Client: How does a binder grip a site where exposed hydrophobic side chains lie among acidic and basic ones? It has to cover the greasy part without stranding the charges around it. My target is a DUF4440 domain-containing protein from Bacteroidota.

Its sequence is: MKIETVIDAEIELLTAIKKSDVLALETILHDDLLFNMPDGQTITKEFDLQSYRSGKMKIDFLEATDQIVNIIESAAVVAVAVSLKGSYDNNPINGVFKYIRVWKKIGKNLKVIAGSCVQLA

The starting design is a 63-residue minibinder: SEEEEAAYRQARNELLEEFLSAARNGNKERFIEVFEELYDFLETEKDKERLKEVFERRLKEFQ

Here is the predicted structure of the unmutated complex.
């Protein structure tokens, strides 16, 4: 697995998030995904998709910086800072968030299988 | 054009929910029917490829 493939996958994910592209997210996120939110909640793929599908998650601005990619055989671990302006259920979620995401190559597809997020600012 | 894009995304999301709901409910006949409707509705080859991946993956779950 090449690092460029992981970088491109990250771009596709963030683009899908910014546009609330549920079909893209359905293919990018693994069915058994577990993700830790900044408040300590662990959410699933279905919960995450529902936030976009329902229109509750709205992203106005999203910019990634300080990306680090480590390739470990069929997996990739990404650390990235994301500056975000948006809302969840009409509550502002503006800030800078630090993510860990784990990608796994499954067949010919690269899918997010795990992640966590903390808020830095 | 932004209004047209939003309307398209909303219609796509509604069909996609029918498609995924059919899979969750074990309704194979409806699942295939909505796949065909959604496939024809999608405007880009990228989206059609994505839908095929979901269709093939979910179809295995009926077996």
């Amino acid at each position: 697995m090449k690092i460029e493939t992981v970088i491109d996958a990250e771009i596709e994910l963030l683009t899908a998030i910014k546009k609330s592209d549920v079909l893209a997210l359905e293919t990018i996120l693994h069915d058994d995904l577990l993700f830790n939110m900044p408040d300590g909640q662990t959410i699933t793929k279905e919960f995450d998709l529902q936030s976009y599908r329902s229109g509750k998650m709205k992203i106005d601005f999203l910019e990634a910086t300080d990306q680090i990619v480590n390739i470990i055989e069929s997996a990739a671990v990404v650390a990235v800072a994301v500056s975000l302006k948006g809302s969840y259920d009409n509550n502002p979620i503006n800030g800078v968030f630090k993510y860990i995401r784990v990608w796994k190559k499954i067949g010919k597809n690269l899918k997010v299988i795990a992640g966590s997020c903390v808020q830095l600012a | 054009s932004e209004e047209e894009e939003a309307a398209y995304r909303q219609a796509r999301n509604e069909l996609l929910e029918e498609f995924l709901s059919a899979a969750r409910n074990g309704n194979k006949e409806r699942f295939i029917e909505v796949f065909e409707e959604l496939y024809d509705f999608l405007e880009t080859e990228k989206d059609k490829e994505r839908l095929k991946e979901v269709f093939e993956r979910r179809l295995k779950e009926f077996q």

Consultant: The design meets that problem with its first and third helices. Binder Leu16 rests against target Val22 and Leu23, while binder Arg50 lies across target Leu23, Ala24 and Thr27. Further along, binder Arg57 and Arg58 pair with the target's acidic Glu26 and Asp31. All the structures and outcomes here are computed estimates that only experiments could confirm.

Client: The first trial changes binder alanine 11 to lysine. Is that variant a weaker or stronger partner for the target?

Consultant: Apparently neither, according to the prediction. Position 11, in helix 1, makes no lasting target contact with either side chain. Neighbouring binder Arg12 loses its salt bridge to target Asp21 at no evident cost. The starting design stays as the reference, meaning the best so far, on which each trial is built.

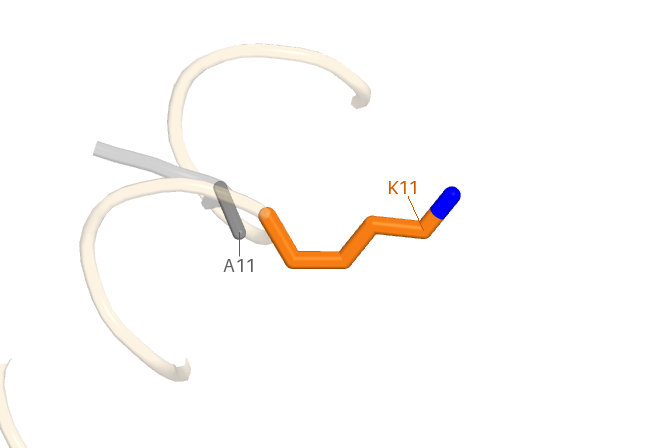
Alanine 11 to lysine, with the old side chain gray and the new one orange; target residues, blue in close-ups, are too distant to appear here. In every panel, a dashed line is a polar contact in that particular model; the text follows the consensus of the predictions, so the two can differ.

Client: Is swapping leucine 16 to phenylalanine together with leucine 51 to phenylalanine neutral for binding?

Consultant: No, it's predicted to be severely detrimental. In the reference, Leu16 of helix 1 covers target Val22 and Leu23, and Leu51 of helix 3 just grazes Leu23. The variant has no reliable bound arrangement. The rings may be too bulky for this patch, but I can't separate their effects.

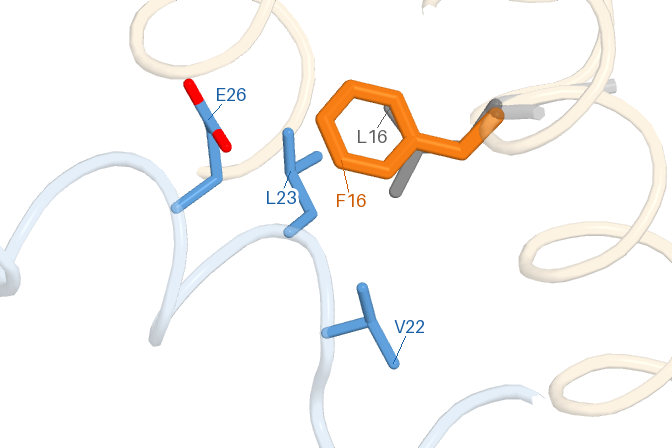
Leucine 16 to phenylalanine, with target Val22, Leu23 and Glu26.

Client: I'm curious whether arginine 57 to glutamine holds the target more firmly than the reference does.

Consultant: No, less firmly, in the model. Arg57, in helix 3, forms salt bridges with target Glu26 and Asp31 and hydrogen-bonds to the Glu26 backbone. Glutamine offers only a hydrogen bond to Asp31. The positive charge seems worth having even with target Lys45 and Lys111 nearby. New contacts from binder Leu51 to target Leu23 and binder Glu53 to target Asn109 don't make up the loss.

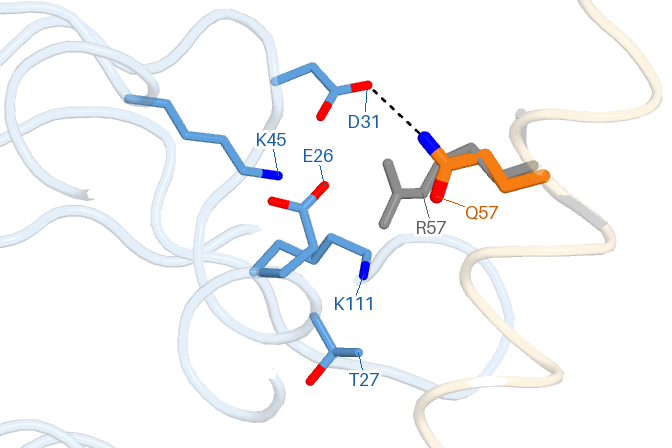
Arginine 57 to glutamine, with target Glu26, Asp31, Lys45 and Lys111.

Client: Does glutamate 53 to leucine make a weaker or stronger partner?

Consultant: Much weaker, the prediction suggests. Glu53, in helix 3, pairs with target Lys111, and with leucine there the binder can't be placed with confidence. A plausible reason is that a hydrocarbon side chain leaves the lysine's charge unanswered.

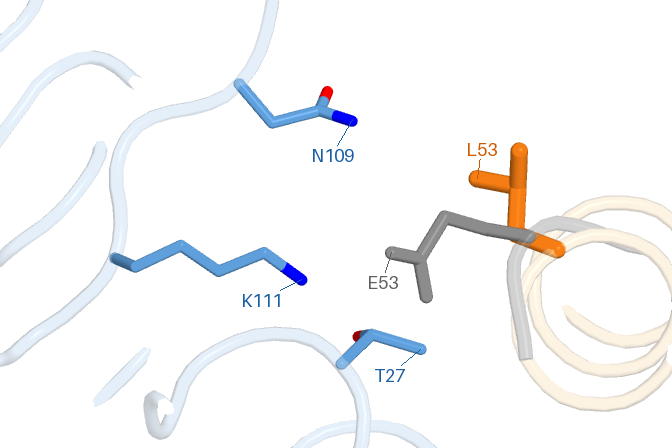
Glutamate 53 to leucine, with target Thr27, Asn109 and Lys111.

Client: Is arginine 50 to tyrosine a neutral change as far as binding goes?

Consultant: No, the computed effect is very harmful. Arg50, in helix 3, does double duty: it packs against target Leu23, Ala24 and Thr27, and its charged tip pairs with target Asp21. Tyrosine is uncharged and more rigid, which may matter, but it yields no trustworthy complex to inspect.

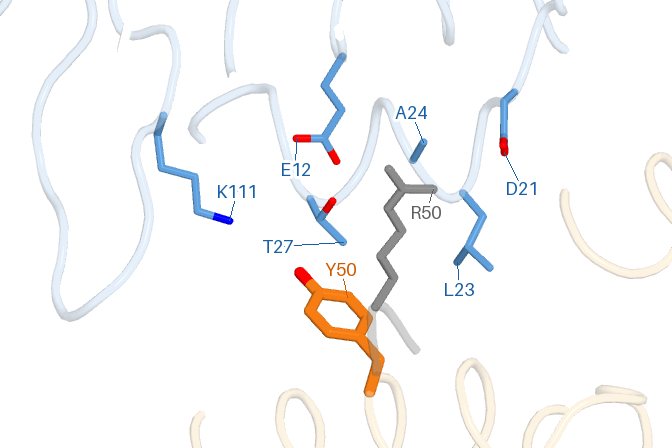
Arginine 50 to tyrosine, with target Asp21, Leu23, Ala24 and Thr27.

Client: Would arginine 50 to phenylalanine leave the target bound more firmly than the reference does?

Consultant: No, less firmly is the expectation. The ring keeps the packing on target Leu23, Ala24 and Thr27, and Thr27 gains a backbone hydrogen bond with this position and contact with binder Glu53 and Val54. But the bridge to target Asp21 goes, as does the one from binder Glu17 to target Arg53. Packing alone seems unable to replace arginine. The contacts don't explain why tyrosine fares worse still.

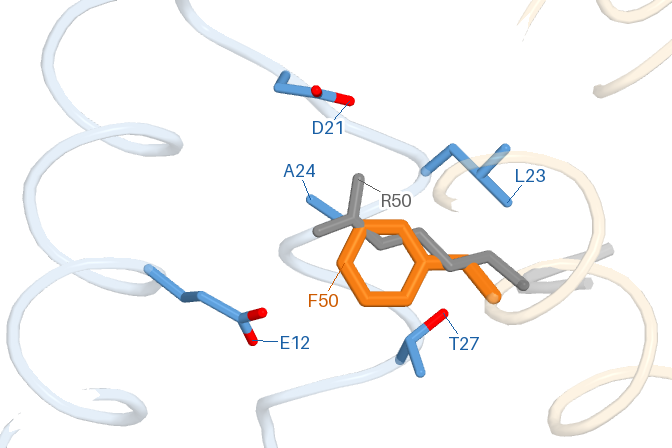
Arginine 50 to phenylalanine, with target Asp21, Leu23, Ala24 and Thr27.

Client: Is the leucine 38 to methionine variant a weaker or stronger partner?

Consultant: Stronger, it appears from the model. Leu38, in helix 2, has no steady contact with the target, whereas methionine just reaches target Leu23. Binder Arg12 also settles against Leu23 and binder Asn13 against target Val22, while binder Arg24 is no longer close to the like-charged target Arg53. The flexible, unbranched side chain may let the binder seat better. This variant becomes the reference.

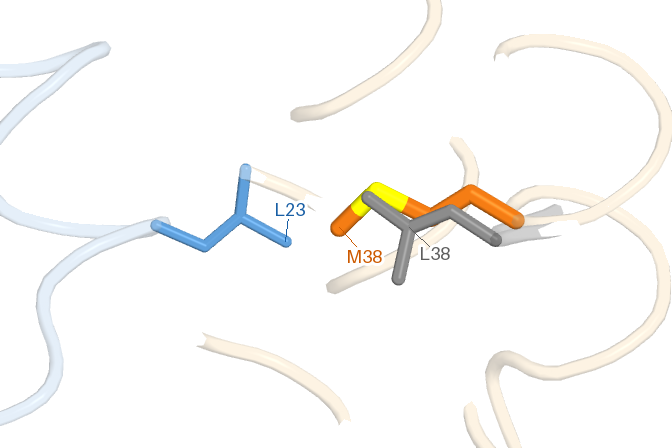
Leucine 38 to methionine, with target Leu23.

Client: Is aspartate 47 to alanine neutral for binding?

Consultant: No, it carries a large predicted penalty. Asp47, in helix 3, sits near target Asp21, so removing its charge might look helpful. However, it also presses against target Leu23, which alanine hardly reaches, and binder Arg12 loses its Leu23 contact too. I infer that covering this leucine matters more than relieving the repulsion.

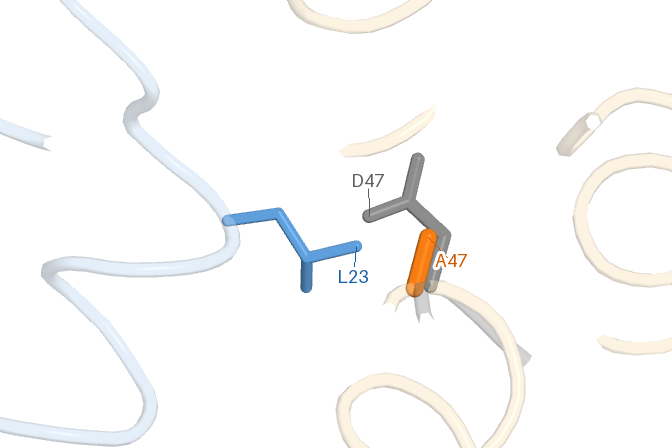
Aspartate 47 to alanine, with target Leu23.

Client: I'd like to know whether serine 21 to glutamate tightens the hold on the target.

Consultant: No, the modelled hold is about as firm as before. Neither side chain at this helix 1 position engages the target steadily, so the added charge has no partner there. Serine stays.

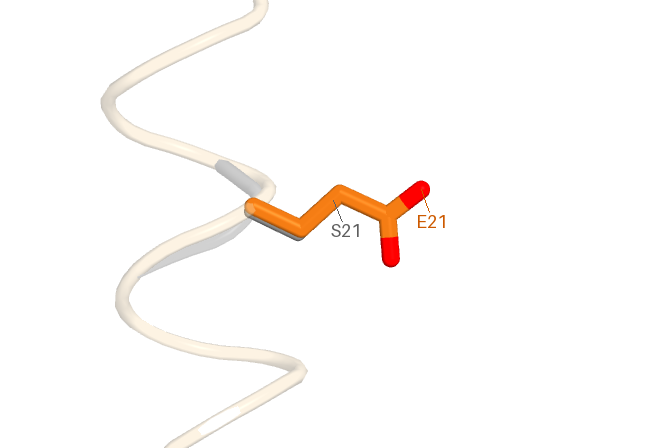
Serine 21 to glutamate, with no target residue near enough to draw.

Client: Do asparagine 13 to valine and glutamate 53 to glutamine together make a weaker or stronger partner?

Consultant: Far weaker, by prediction. In the reference, Asn13 of helix 1 lies against target Val22, and binder Glu53 pairs with target Lys111. The variant finds no convincing position on the target. Losing the charge at 53 would fit the earlier leucine result, but the valine could also be responsible.

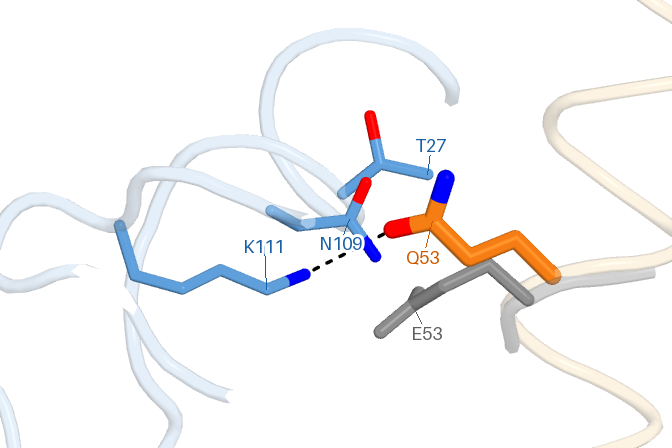
Glutamate 53 to glutamine, with target Thr27, Asn109 and Lys111.

Client: Is alanine 11 to lysine combined with phenylalanine 19 to leucine a neutral change?

Consultant: No, it's computed to be beneficial. Neither helix 1 position has a steady target contact before or after, but binder Met38 now packs properly against target Leu23. Since Lys11 alone made little difference earlier, the smaller residue at 19 may be letting the helices adjust, though it isn't tested alone. Both swaps enter the reference.

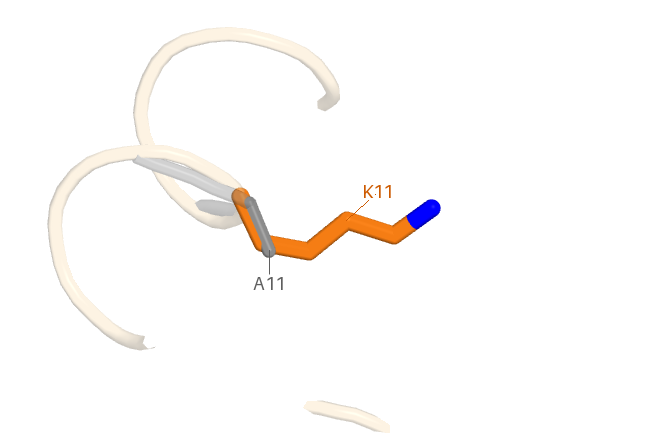
Alanine 11 to lysine, with no target residue within drawing range.

Client: Does arginine 58 to asparagine leave the target more firmly bound than this reference does?

Consultant: No, less firmly, the model indicates. Arg58, in helix 3, bridges to target Glu26 and Asp31, while the short, neutral asparagine makes no stable contact. Binder Arg57 also loses its hydrogen bond to the Glu26 backbone. This acidic patch appears to need both reach and positive charge.

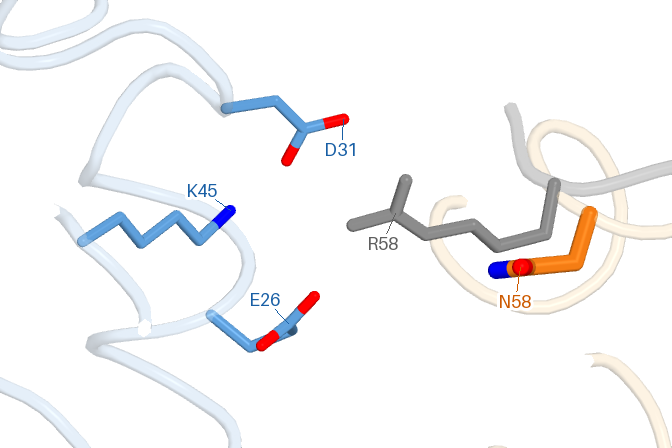
Arginine 58 to asparagine, with target Glu26, Asp31 and Lys45.

Client: And leucine 20 to histidine, a weaker or stronger partner?

Consultant: Weaker, going by the prediction. Leu20, in helix 1, only brushes target Glu26, whereas histidine packs against it and forms a hydrogen bond. Yet binder Arg58 loses its bridges to target Glu26 and Asp31, and binder Arg57 its bond to the Glu26 backbone. Histidine seems to compete with the arginines, gaining a contact at the expense of better ones.

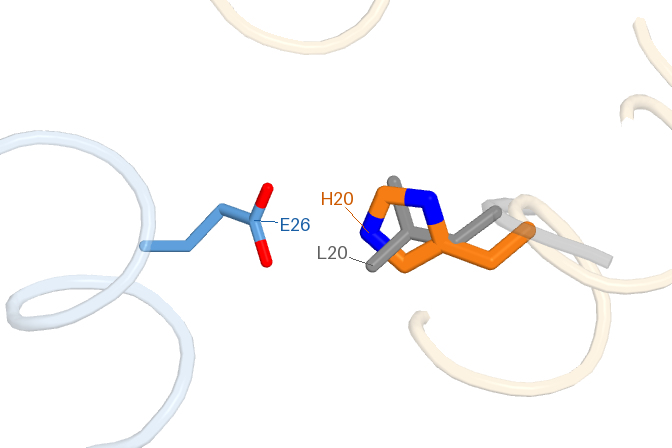
Leucine 20 to histidine, with target Glu26.

Client: Is lysine 46 to arginine neutral as far as binding goes?

Consultant: Yes, it's predicted to be about neutral. Either side chain at this helix 3 position pairs with target Glu12. Binder Arg57 loses its hydrogen bond to the target Glu26 backbone, which suggests that bond is dispensable. The reference keeps lysine.

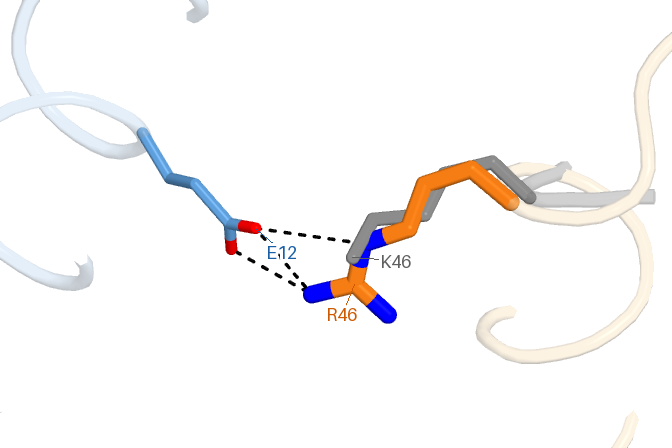
Lysine 46 to arginine, with target Glu12.

Client: I wonder whether arginine 12 to alanine gives a firmer hold than the reference has.

Consultant: Yes, a firmer one, as modelled. Arg12, in helix 1, pairs with target Asp21 and leans on target Leu23, and alanine does neither. Instead, binder Arg9, about a helical turn away, takes over the Asp21 salt bridge and packs against target Ser20 and Asp21. Trimming one arginine may make room for a better-placed one. Ala12 joins the reference.

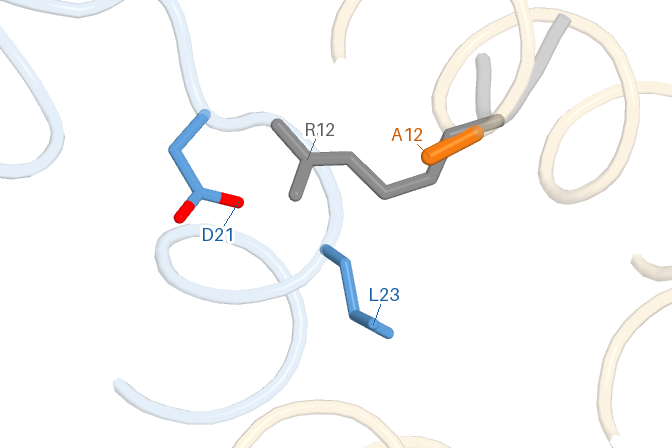
Arginine 12 to alanine, with target Asp21 and Leu23.

Client: With leucine 16 to tryptophan and arginine 57 to tyrosine, is the binder a weaker or stronger partner?

Consultant: Much weaker, it appears from the calculation. Tryptophan touches target Val22, Leu23 and Glu26, just as leucine does. Tyrosine trades the salt bridges to target Glu26 and Asp31 for a hydrogen bond to Asp31, and binder Arg58 loses its own Asp31 bridge. Added contacts from binder Leu20 to target Arg53 and binder Arg50 to target Thr27 don't compensate. Lost charge pairing probably contributes, as with glutamine at 57, but tryptophan's bulk may too.

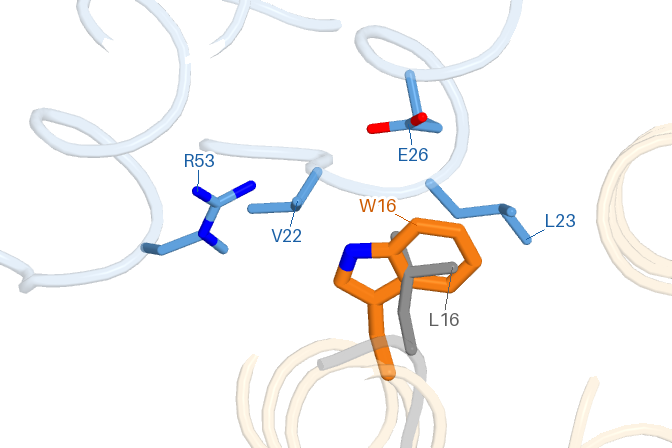
Leucine 16 to tryptophan, with target Val22, Leu23, Glu26 and Arg53.

Client: Is lysine 46 to isoleucine a neutral swap?

Consultant: Yes, essentially neutral in the prediction. Isoleucine gives up the salt bridge to target Glu12 and makes no steady contact in its place. With lysine, arginine and isoleucine all faring alike, that bridge seems to add little. The reference is unchanged.

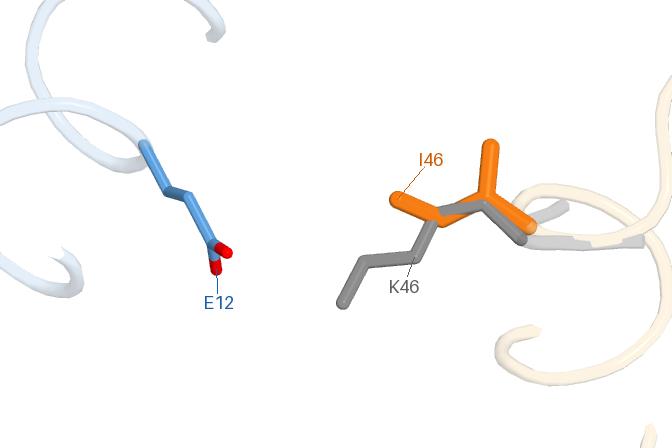
Lysine 46 to isoleucine, with target Glu12.

Client: Which design comes out best overall?

Consultant: The one carrying alanine 11 to lysine, arginine 12 to alanine, phenylalanine 19 to leucine and leucine 38 to methionine. It is predicted to bind far better than the start, with a confidently modelled interface. Of the changed residues, only Met38 steadily touches the target, so much of the gain looks indirect.

Its sequence is: SEEEEAAYRQKANELLEELLSAARNGNKERFIEVFEEMYDFLETEKDKERLKEVFERRLKEFQ

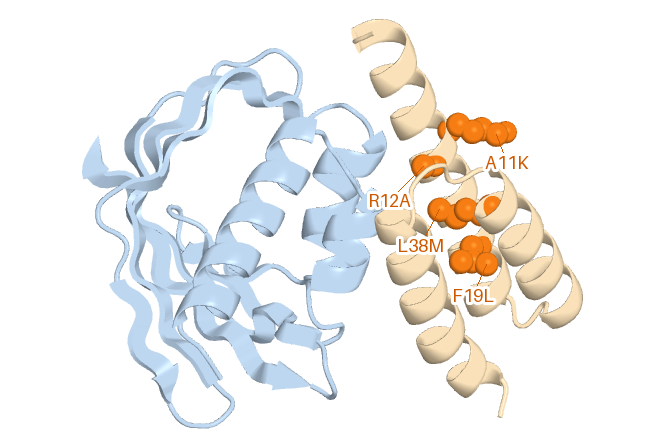
The whole final complex, with the target pale blue, the binder pale orange and the side chains that differ from the start as orange spheres.

Client: So what does this target want from a binder?

Consultant: The predictions favor close coverage of target Val22 and Leu23, supplied by binder Asn13, Leu16, a flexible Met38, Asp47 and the long side chain of Arg50. Around that patch they favor complementary charges: arginines at binder positions 57 and 58 for target Glu26 and Asp31, glutamate at 53 for target Lys111, and arginine at 9 for target Asp21, helped by a small residue at 12. In the final model, binder Arg50 also pairs with target Glu12, and binder Glu17 with target Arg53. Binder positions 11, 21 and 46 tolerate the swaps tried.

The predictions argue against aromatic rings at 50, shrinking 47 to alanine, removing the charge at 53, 57 or 58, and placing a competing histidine at 20. Large rings at 16 are suspect, though they appear only alongside other swaps. Above all, they favor judging a swap by what happens to its neighbours as well as by the contacts it makes itself.